Antibody Fv against 4a-hydroxytetrahydrobiopterin dehydratase (Piscirickettsiaceae)

The binder covers a mostly nonpolar surface of the target, where one face of a helix lies beside a strand, with charged residues around the rim. The target is 4a-hydroxytetrahydrobiopterin dehydratase, and the sequence shown may be one domain of it. Structures and binding changes alike come from a structure prediction model's view of the interface, not from the lab.

Target sequence: MNERWKVKSKPASLEARFEFDNFNNLRSFLDDLAEQADQLEHHPNISFGREHVSVIIYSQADELQEVDYSLAKGMDEAYQRFSNNS

Starting binder, VH and VL: VH: EVQLVESGGGLVQPGGSLRLSCAASGFGDDIPSSNWVRQAPGKGLEWVSYISEKGSSTYYADSVKGRFTISRDNAKNSLYLQMNSLRAEDTAVYYCARDSPLSDDVFYTDLILYWGQGTLVTVSS VL: DIVMTQSPLSLPVTPGEPASISCRSSQSLLFAFGIQLLDWYLQKPGQSPQLLIYLASNRLSGVPDRFSGSGSGTDFTLKISRVEAEDVGVYYCMQQIGPYTFGQGTRLEIK

Predicted complex (target, then binder):
């Protein structure tokens, strides 16, 4: 798991911030993220501006589950695809 | 609480240069992304330039690209617009405008919320 | 650039009557999660612009609830249910999908 992720408890969650220098790439990242969240039926809390996306993935249980890590990994992979085009 | 005060406007000849300043107070340690917006006399609003929180990204309207440079000094909580090669069509009131995150119902953080009083730039022979 | 077209450009209104301002963009302003990157500003006589409505339909805290925004994609509307004297000024829509552009403005006046 990439070092950008912070593991939290009470409640169990994963938090990350993604930096962008291109708003179109940020848009593509968010579109990809939305599709991944739908496919996993697991939706993070998201805030964003023109140069960042901040996410919180809350566990549906008392501890982090495999779906939480799967979503985080999918976000890292999407970021790799879209941030390298800047 | 939050205040933005522009300065540096004035009369300048075509081809001349002018530097606008915007002093900010009330933002604390979090210095938001910021904009310059202008309004020609009797006309509507025109966005001019954007600078990110850290100053790492800048954007310009096509009408000013290559002639204007936005910058910031976060230690002084100040925003600047260097205007070179001025033209008559640059005559306008220039507003300093800063973004702010809204905490309640919105995921988007870069809304242009705070505006200064404006400073007049007149480009005339 | 994305062109923002407002209508009407001049809007005389009798106090107490409703008002409606249209804003149309040359491209969709729809963004991720169904968000519309369209904001409304009011510039009162002799004043700087102030934000009224953000992301098409969200009223800024402190803005009277007689103001409402709606629309999606390319067509957006600002409505005032009962115009008051303090509502006079020029209303602008602005898009945030591309490099920011404003509509031409709609001047609201009491007749």
């Amino acid at each position: 798991m990439n070092e950008r992720w912070k593991v939290k408890s009470k409640p169990a969650s994963l938090e990350a911030r993604f930096e962008f220098d291109n708003f179109n790439n940020l848009r593509s990242f968010l579109d990809d993220l939305a599709e991944q969240a739908d496919q996993l039926e697991h939706h993070p809390n998201i805030s964003f501006g023109r140069e960042h996306v901040s996410v919180i993935i809350y566990s549906q249980a008392d501890e982090l589950q495999e779906v939480d890590y799967s979503l985080a990994k999918g976000m890292d992979e999407a970021y790799q695809r879209f941030s390298n085009n800047s | 609480e939050v205040q933005l005060v522009e300065s540096g406007g004035g009369l300048v000849q075509p081809g001349g240069s002018l530097r606008l300043s915007c002093a900010a107070s009330g933002f604390g340690d979090d210095i938001p992304s910021s904009n310059w917006v202008r309004q020609a006399p009797g006309k509507g609003l025109e966005w001019v330039s954007y600078i990110s929180e850290k100053g790492s990204s800048t954007y310009y309207a096509d009408s000013v690209k290559g002639r204007f440079t936005i910058s910031r000094d976060n230690a002084k909580n100040s925003l600047y617009l260097q205007m070179n090669s001025l033209r008559a069509e640059d005559t306008a009131v220039y507003y300093c405008a800063r973004d702010s995150p809204l905490s309640d119902d919105v995921f988007y953080t870069d809304l242009i919320l705070y505006w200064g009083q404006g400073t007049l730039v007149t480009v005339s022979s | 650039d994305i062109v923002m077209t407002q209508s009407p450009l001049s809007l005389p209104v009798t106090p107490g009557e409703p008002a409606s301002i249209s804003c149309r963009s040359s491209q969709s302003l729809l963004f991720a999660f169904g968000i519309q990157l369209l904001d409304w500003y009011l510039q009162k006589p002799g004043q700087s612009p102030q934000l009224l409505i953000y992301l098409a339909s969200n009223r800024l805290s402190g803005v009277p609830d007689r103001f409402s925004g709606s629309g999606s994609g390319t067509d957006f509307t600002l409505k005032i249910s009962r115009v008051e004297a303090e509502d006079v000024g020029v209303y602008y829509c602005m898009q945030q999908i591309g490099p920011y552009t404003f509509g031409q403005g709609t001047r609201l006046e009491i007749k």

Numbering runs sequentially along each chain shown. On the target, F23, R27, L30 and A34 lie on the helix, I46 and F48 on the strand, and R50 and E51 in the loop after it. In the starting model, VL CDR-L1 covers the helix, VH CDR-H3 runs along the strand, and VH CDR-H2 and VL CDR-L3 meet the loop. Each mutant below is built on the incumbent, the best design so far.

1. This mutant carries VH Y59→N (CDR-H2) and VH F107→V (CDR-H3). Y59 only grazes the target's D21, while F107 packs on I46 and pairs with F48 backbone to backbone. Binder against the target: no predicted change from the incumbent, which stays. N59 finds no steady contact, and a CDR-H2 hydrogen bond from S57 to E51 is lost. V107 keeps the backbone pairing and packs on F48 instead, probably because valine is still nonpolar.

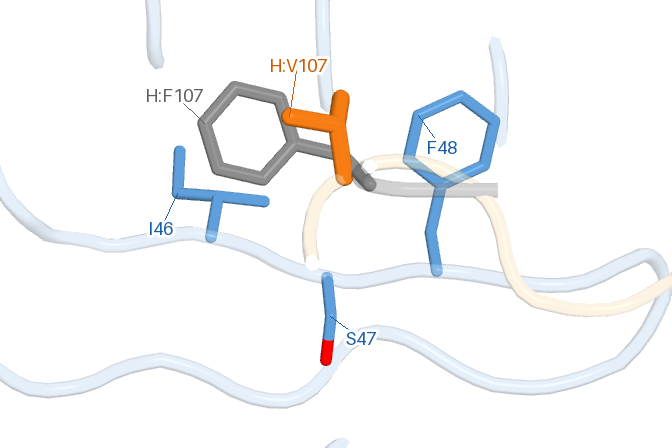
VH F107→V near I46, S47 and F48 of the target, with the old side chain gray, the new one orange and the target's residues blue. These views use one predicted model apiece and draw its polar contacts as dashes; the description keeps to bonds found in a majority of the models.

2. Three VH mutations come together: S52→T and S57→D in CDR-H2, and T109→S in CDR-H3. S52 and S57 both hydrogen-bond to the target's E51; T109 packs on F48 and bonds to its backbone. Our model estimates that the trio does not change binding, so the incumbent stays. T52 still packs on E51 but loses its hydrogen bond, D57 sits near E51 with the same negative charge, and S109 hardly meets F48. V106 gains packing on N45. The contacts don't explain why these losses carry no predicted cost.

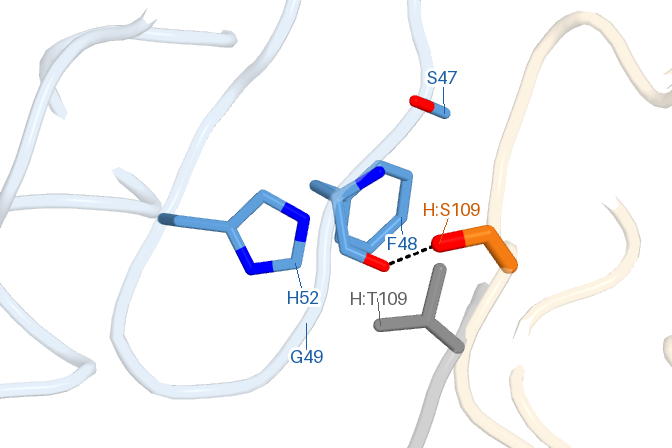
VH T109→S near S47, F48, G49 and H52 of the target.

3. VH F107→V returns, now with VL A32→P in CDR-L1. F107 has the contacts described above; A32 packs on the target's L30. This form of the binder is predicted to grip the target more tightly, and it becomes the incumbent. V107 now only brushes I46, while P32 packs on R27, L30 and D31. Proline's larger nonpolar surface may help on the helix, though neither mutation is tested alone.

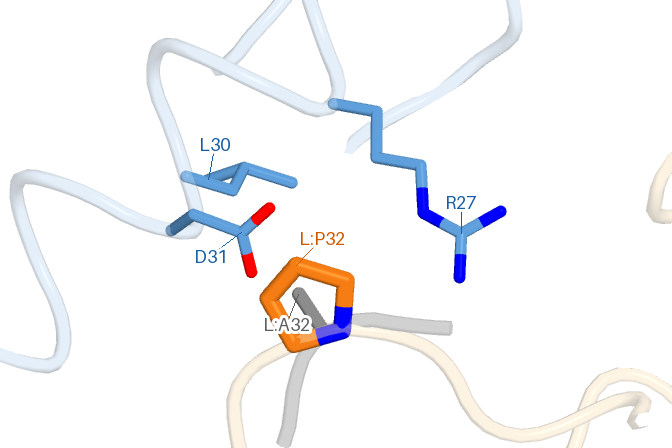
VL A32→P near R27, L30 and D31 of the target.

4. This mutant pairs VH Y50→L (CDR-H2) with VL F33→Y (CDR-L1). Y50 packs on the target's R50, and F33 sits among L30, L33, A34 and I46. On the matter of this pair, predicted binding suffers, and the incumbent stays. L50 has no steady contact. Y33 bonds to the backbone of A34 but packs only on A34 and I46. The lost packing at both sites is a likely cause, and the two can't be separated.

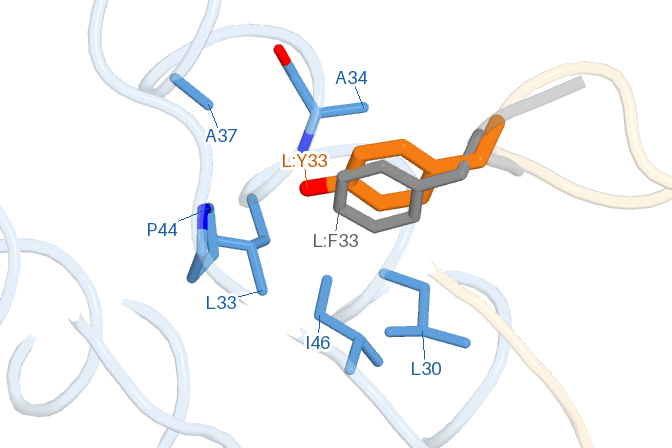
VL F33→Y near L30, L33, A34, A37, P44 and I46 of the target.

5. It is through VH Y50→W and VL L37→R (CDR-L1) that the binder is modified here. Y50 packs on the target's R50; L37 lightly touches F23 and F48. The predicted affinity falls a long way, and the incumbent stays. W50 packs on both R50 and E51, R37 packs on F48, and the backbone bond to R50 passes from VL Q96 to G98. As W50 keeps its packing, the charge R37 brings to a nonpolar area is a plausible culprit, but not an isolated one.

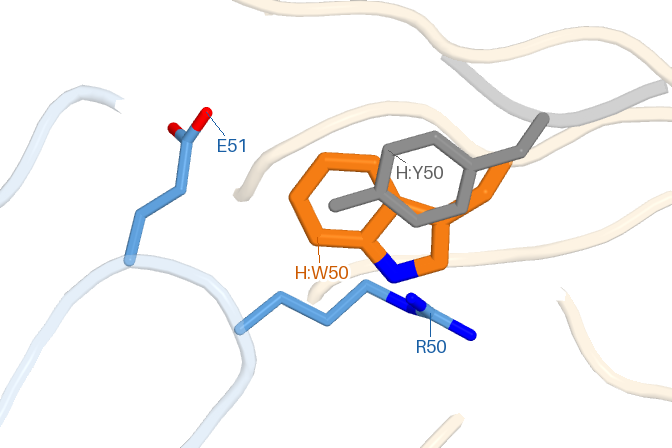
VH Y50→W near R50 and E51 of the target.

6. The mutations are VH Y108→H (CDR-H3) with VL L30→T and F33→E (CDR-L1). Y108 packs on the target's S47 and pairs with F48 through the backbone, L30 bonds to R27 through its own backbone, and F33 fills its nonpolar patch. Binder against the target: a large predicted regression from the incumbent, which stays. H108 and T30 keep those contacts, and H108 adds a hydrogen bond to S47. E33 bonds to H43 but no longer packs on L30 or L33. A negative charge probably suits this greasy patch poorly.

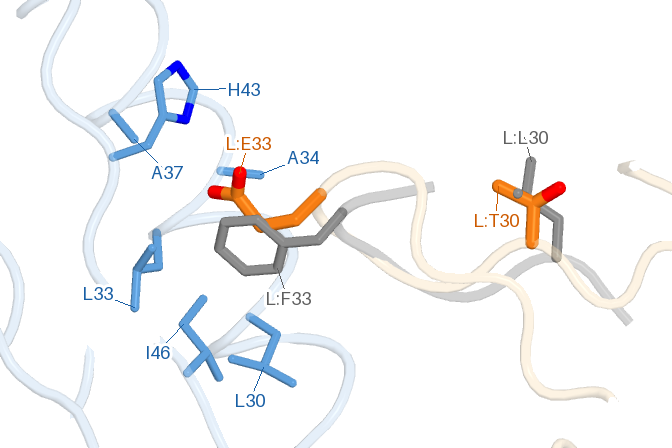
VL F33→E and L30→T near L30, L33, A34, A37, H43 and I46 of the target.

7. Here VH Y50→W and V106→F join VL F33→D. Y50 packs on the target's R50, V106 on N45, and F33 on L30, L33, A34 and I46. Our model estimates that the three together greatly diminish binding, so the incumbent stays. W50 packs on R50 and E51, and F106 gains packing and a backbone pairing at I46, yet D33 merely grazes A34. Losing the aromatic ring for a short, charged side chain is again the likeliest cost.

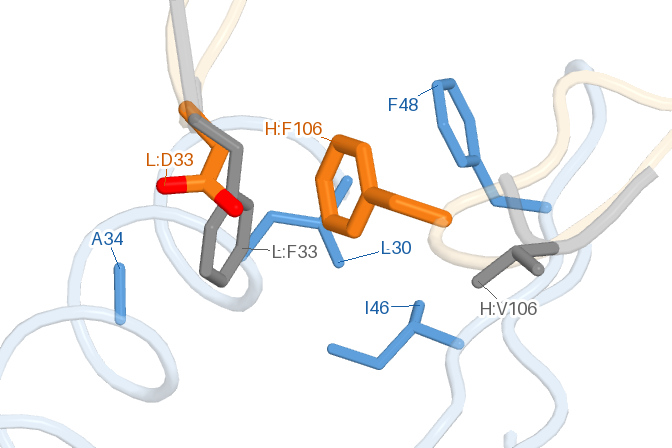
VH V106→F and VL F33→D near L30, A34, I46 and F48 of the target, with the old binder laid onto the new pose.

8. This mutant combines VH Y108→L with VL F31→D and F33→L. Y108 packs on the target's S47 and pairs with F48, F31 packs on F23, R27, L30 and F48, and F33 holds its usual patch. The triple form is predicted to grip the target far less tightly, and the incumbent stays. The model finds no placement it trusts, so the new contacts can't be read and no single mutation can be blamed.

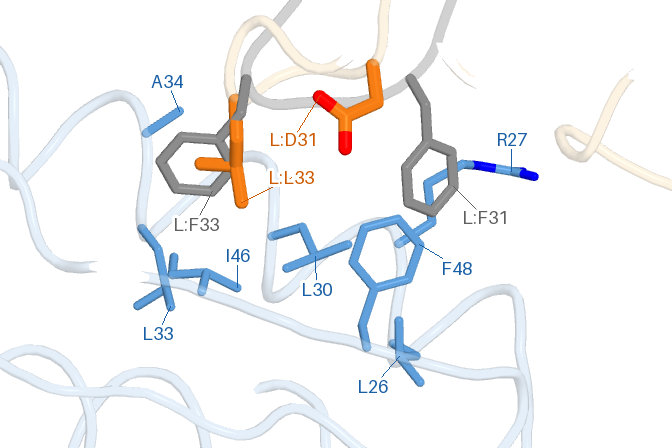
VL F33→L and F31→D near L26, R27, L30, L33, A34, I46 and F48 of the target.

9. Both mutations are in VL CDR-L3: Q96→F and G98→D. Q96 bonds to the target's R50 through its backbone, and G98 just touches R50. On the matter of this pair, predicted binding improves, and the mutant becomes the incumbent. F96 keeps the backbone bond, while D98 has no steady contact. The new contacts appear in VH CDR-H3, where V106 and V107 gain backbone bonds to S47 and F48, and T109 packs on H52. Nothing at the mutated sites clearly explains the gain.

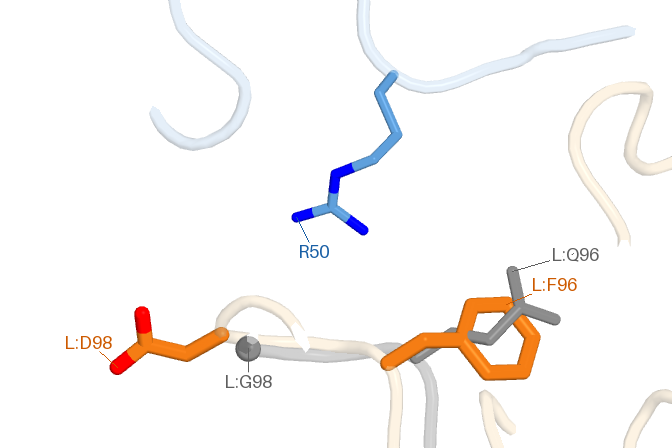
VL Q96→F and G98→D near R50 of the target.

10. It is through two VL mutations, F33→W and F96→W, that the binder is modified. F33 packs on the target's L30, L33, A34 and I46; F96 bonds to R50 through its backbone. The predicted affinity falls, and the incumbent stays. W33 adds contacts with P44 and H43, W96 packs on F48, and VH E53 forms a salt bridge with R17. However, V106 and V107 lose their backbone bonds to the strand. The bulkier rings may disturb CDR-H3's fit.

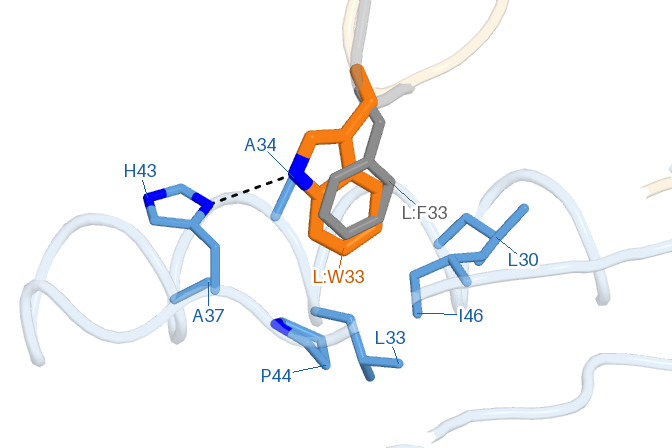
VL F33→W near L30, L33, A34, A37, H43, P44 and I46 of the target.

11. The mutations are VH V106→N and T109→A (CDR-H3) and VL P99→L (CDR-L3). V106 bonds to the target's S47 through its backbone, T109 packs on F48 and H52 and bonds to F48's backbone, and P99 scarcely meets R50. Binder against the target: a predicted improvement on the incumbent, which this mutant replaces. N106 bonds to the backbone of P44, packs on N45 and pairs with I46; A109 still packs on F48; L99 adds nothing visible. VH Y50 now reaches E51, and E53 bridges to R17. Asparagine's polar side chain can make a bond that valine's cannot, which may contribute.

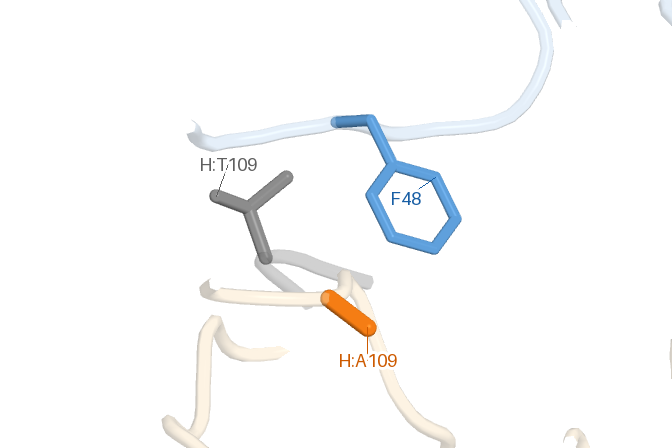
VH T109→A near F48 of the target, with the old binder laid onto the new pose.

12. VH Y50→H is paired with VL F31→E. Y50 packs on the target's R50 and E51 and hydrogen-bonds to E51; F31 packs on F23, R27, L30 and F48. Our model estimates that the pair diminishes binding, so the incumbent stays. H50 keeps all of Y50's contacts. E31 forms a salt bridge with R27 but loses F23, L30 and F48, and VL L30 drops its backbone bond to R27. The new charge pairing probably doesn't repay the lost aromatic packing.

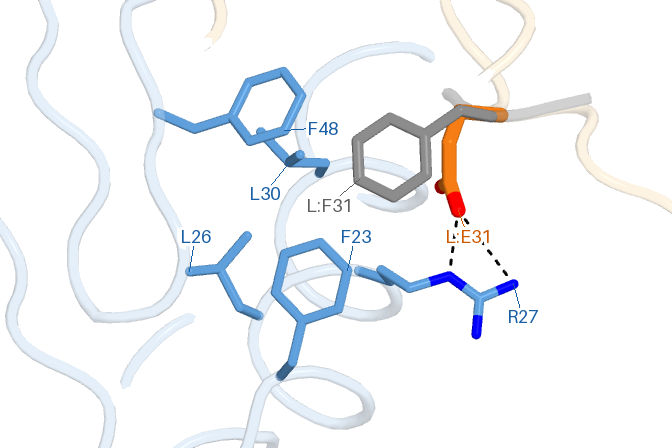
VL F31→E near F23, L26, R27, L30 and F48 of the target.

13. Two VH mutations meet here, Y50→Q and A109→I. Y50 has the same contacts with the target's R50 and E51, and A109 packs on F48. This form is predicted to grip the target less tightly, and the incumbent stays. Q50 bonds to R50 without packing, and I109 still packs on F48. S57 and Y59 gain bonds to E51, while VL F96 loses its backbone bond to R50. Losing the ring at position 50 may matter, although a ring alone isn't enough, given the W50 and H50 mutants.

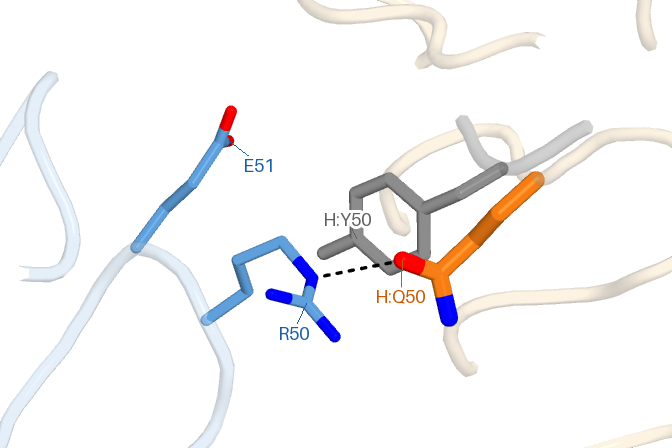
VH Y50→Q near R50 and E51 of the target.

14. VL F96→Q restores the starting residue, and L99→P does the same. F96 bonds to the target's R50 through its backbone, and L99 hardly touches R50. On the matter of this pair, predicted binding is unaffected, and the incumbent stays. Q96 keeps the bond, P99 stays marginal, and I97 gains a backbone bond to R50 as Y100 loses its packing there. A bond made by the backbone probably depends little on the side chain.

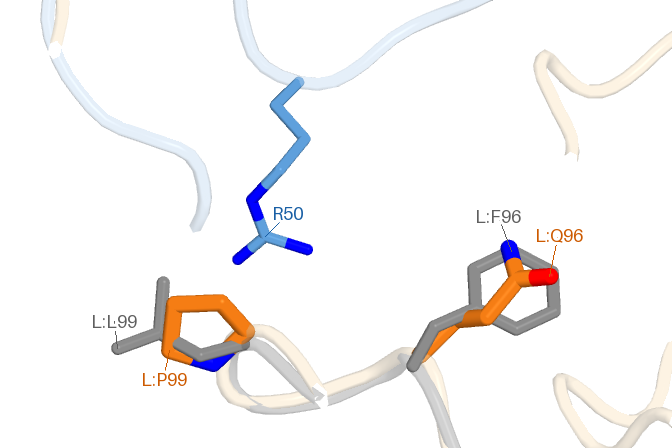
VL F96→Q and L99→P near R50 of the target.

15. It is through VH D110→E (CDR-H3) and VL L30→N (CDR-L1) that the binder is modified. D110 pairs with the target's F48 through the backbone and packs on G49; L30 bonds to R27 through its backbone. The predicted affinity holds steady, and the incumbent stays. Both backbone bonds survive, and E110 adds packing on F48 and a bond to H52, while N106 loses its packing on N45. Glutamate keeps aspartate's charge, so a mild effect is unsurprising.

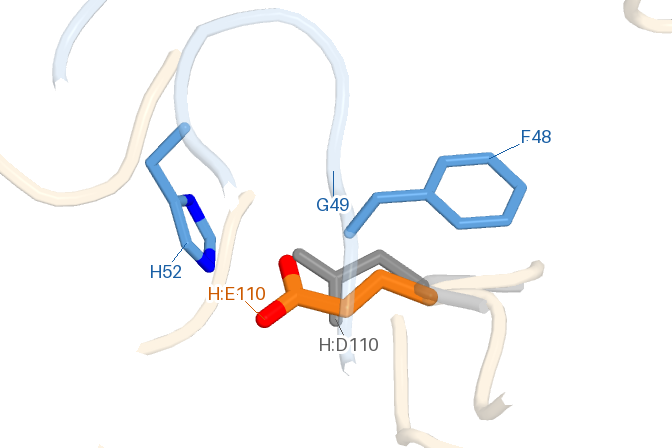
VH D110→E near F48, G49 and H52 of the target.

The best design overall is mutant 11, predicted to bind far better than the start. It carries VH V106→N, F107→V and T109→A, and VL A32→P, Q96→F, G98→D and P99→L.

Final binder, VH and VL: VH: EVQLVESGGGLVQPGGSLRLSCAASGFGDDIPSSNWVRQAPGKGLEWVSYISEKGSSTYYADSVKGRFTISRDNAKNSLYLQMNSLRAEDTAVYYCARDSPLSDDNVYADLILYWGQGTLVTVSS VL: DIVMTQSPLSLPVTPGEPASISCRSSQSLLFPFGIQLLDWYLQKPGQSPQLLIYLASNRLSGVPDRFSGSGSGTDFTLKISRVEAEDVGVYYCMQFIDLYTFGQGTRLEIK

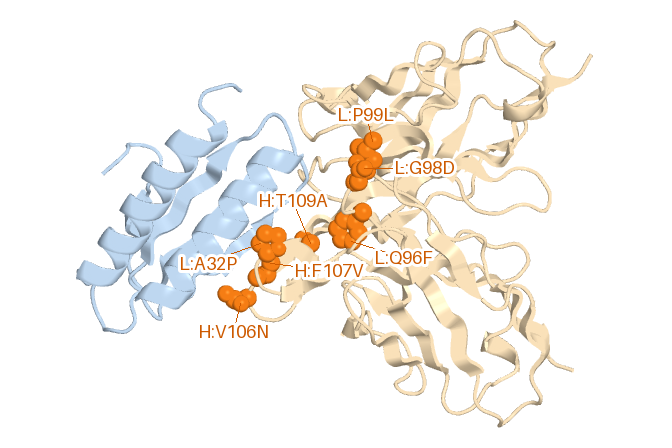
The whole final complex, target pale blue and binder pale orange, with the side chains that differ from the start as orange spheres.

What this target wants from a binder, as far as the predictions favor anything, is an aromatic anchor on its helix. VL F33 fills the patch formed by L30, L33, A34 and I46, and every mutant that replaces it falls, most steeply with E, D or L. VL F31 beside it looks similar: both acidic replacements fall, even with a salt bridge to R27. P32 suits the same helix. These mutations always had partners, so the shares remain uncertain.

Along the strand, CDR-H3 does best with backbone pairing and modest side chains: N at 106, V at 107 and a small residue at 109, where A and S fare better than I. At the R50 and E51 loop, VH Y50 is worth keeping, since L, W, H and Q all appear only in mutants that fall. VL 96 tolerates F or Q, as its backbone makes the contact. The predictions advise against putting charge into the nonpolar helix patch, and against crowding it with larger rings.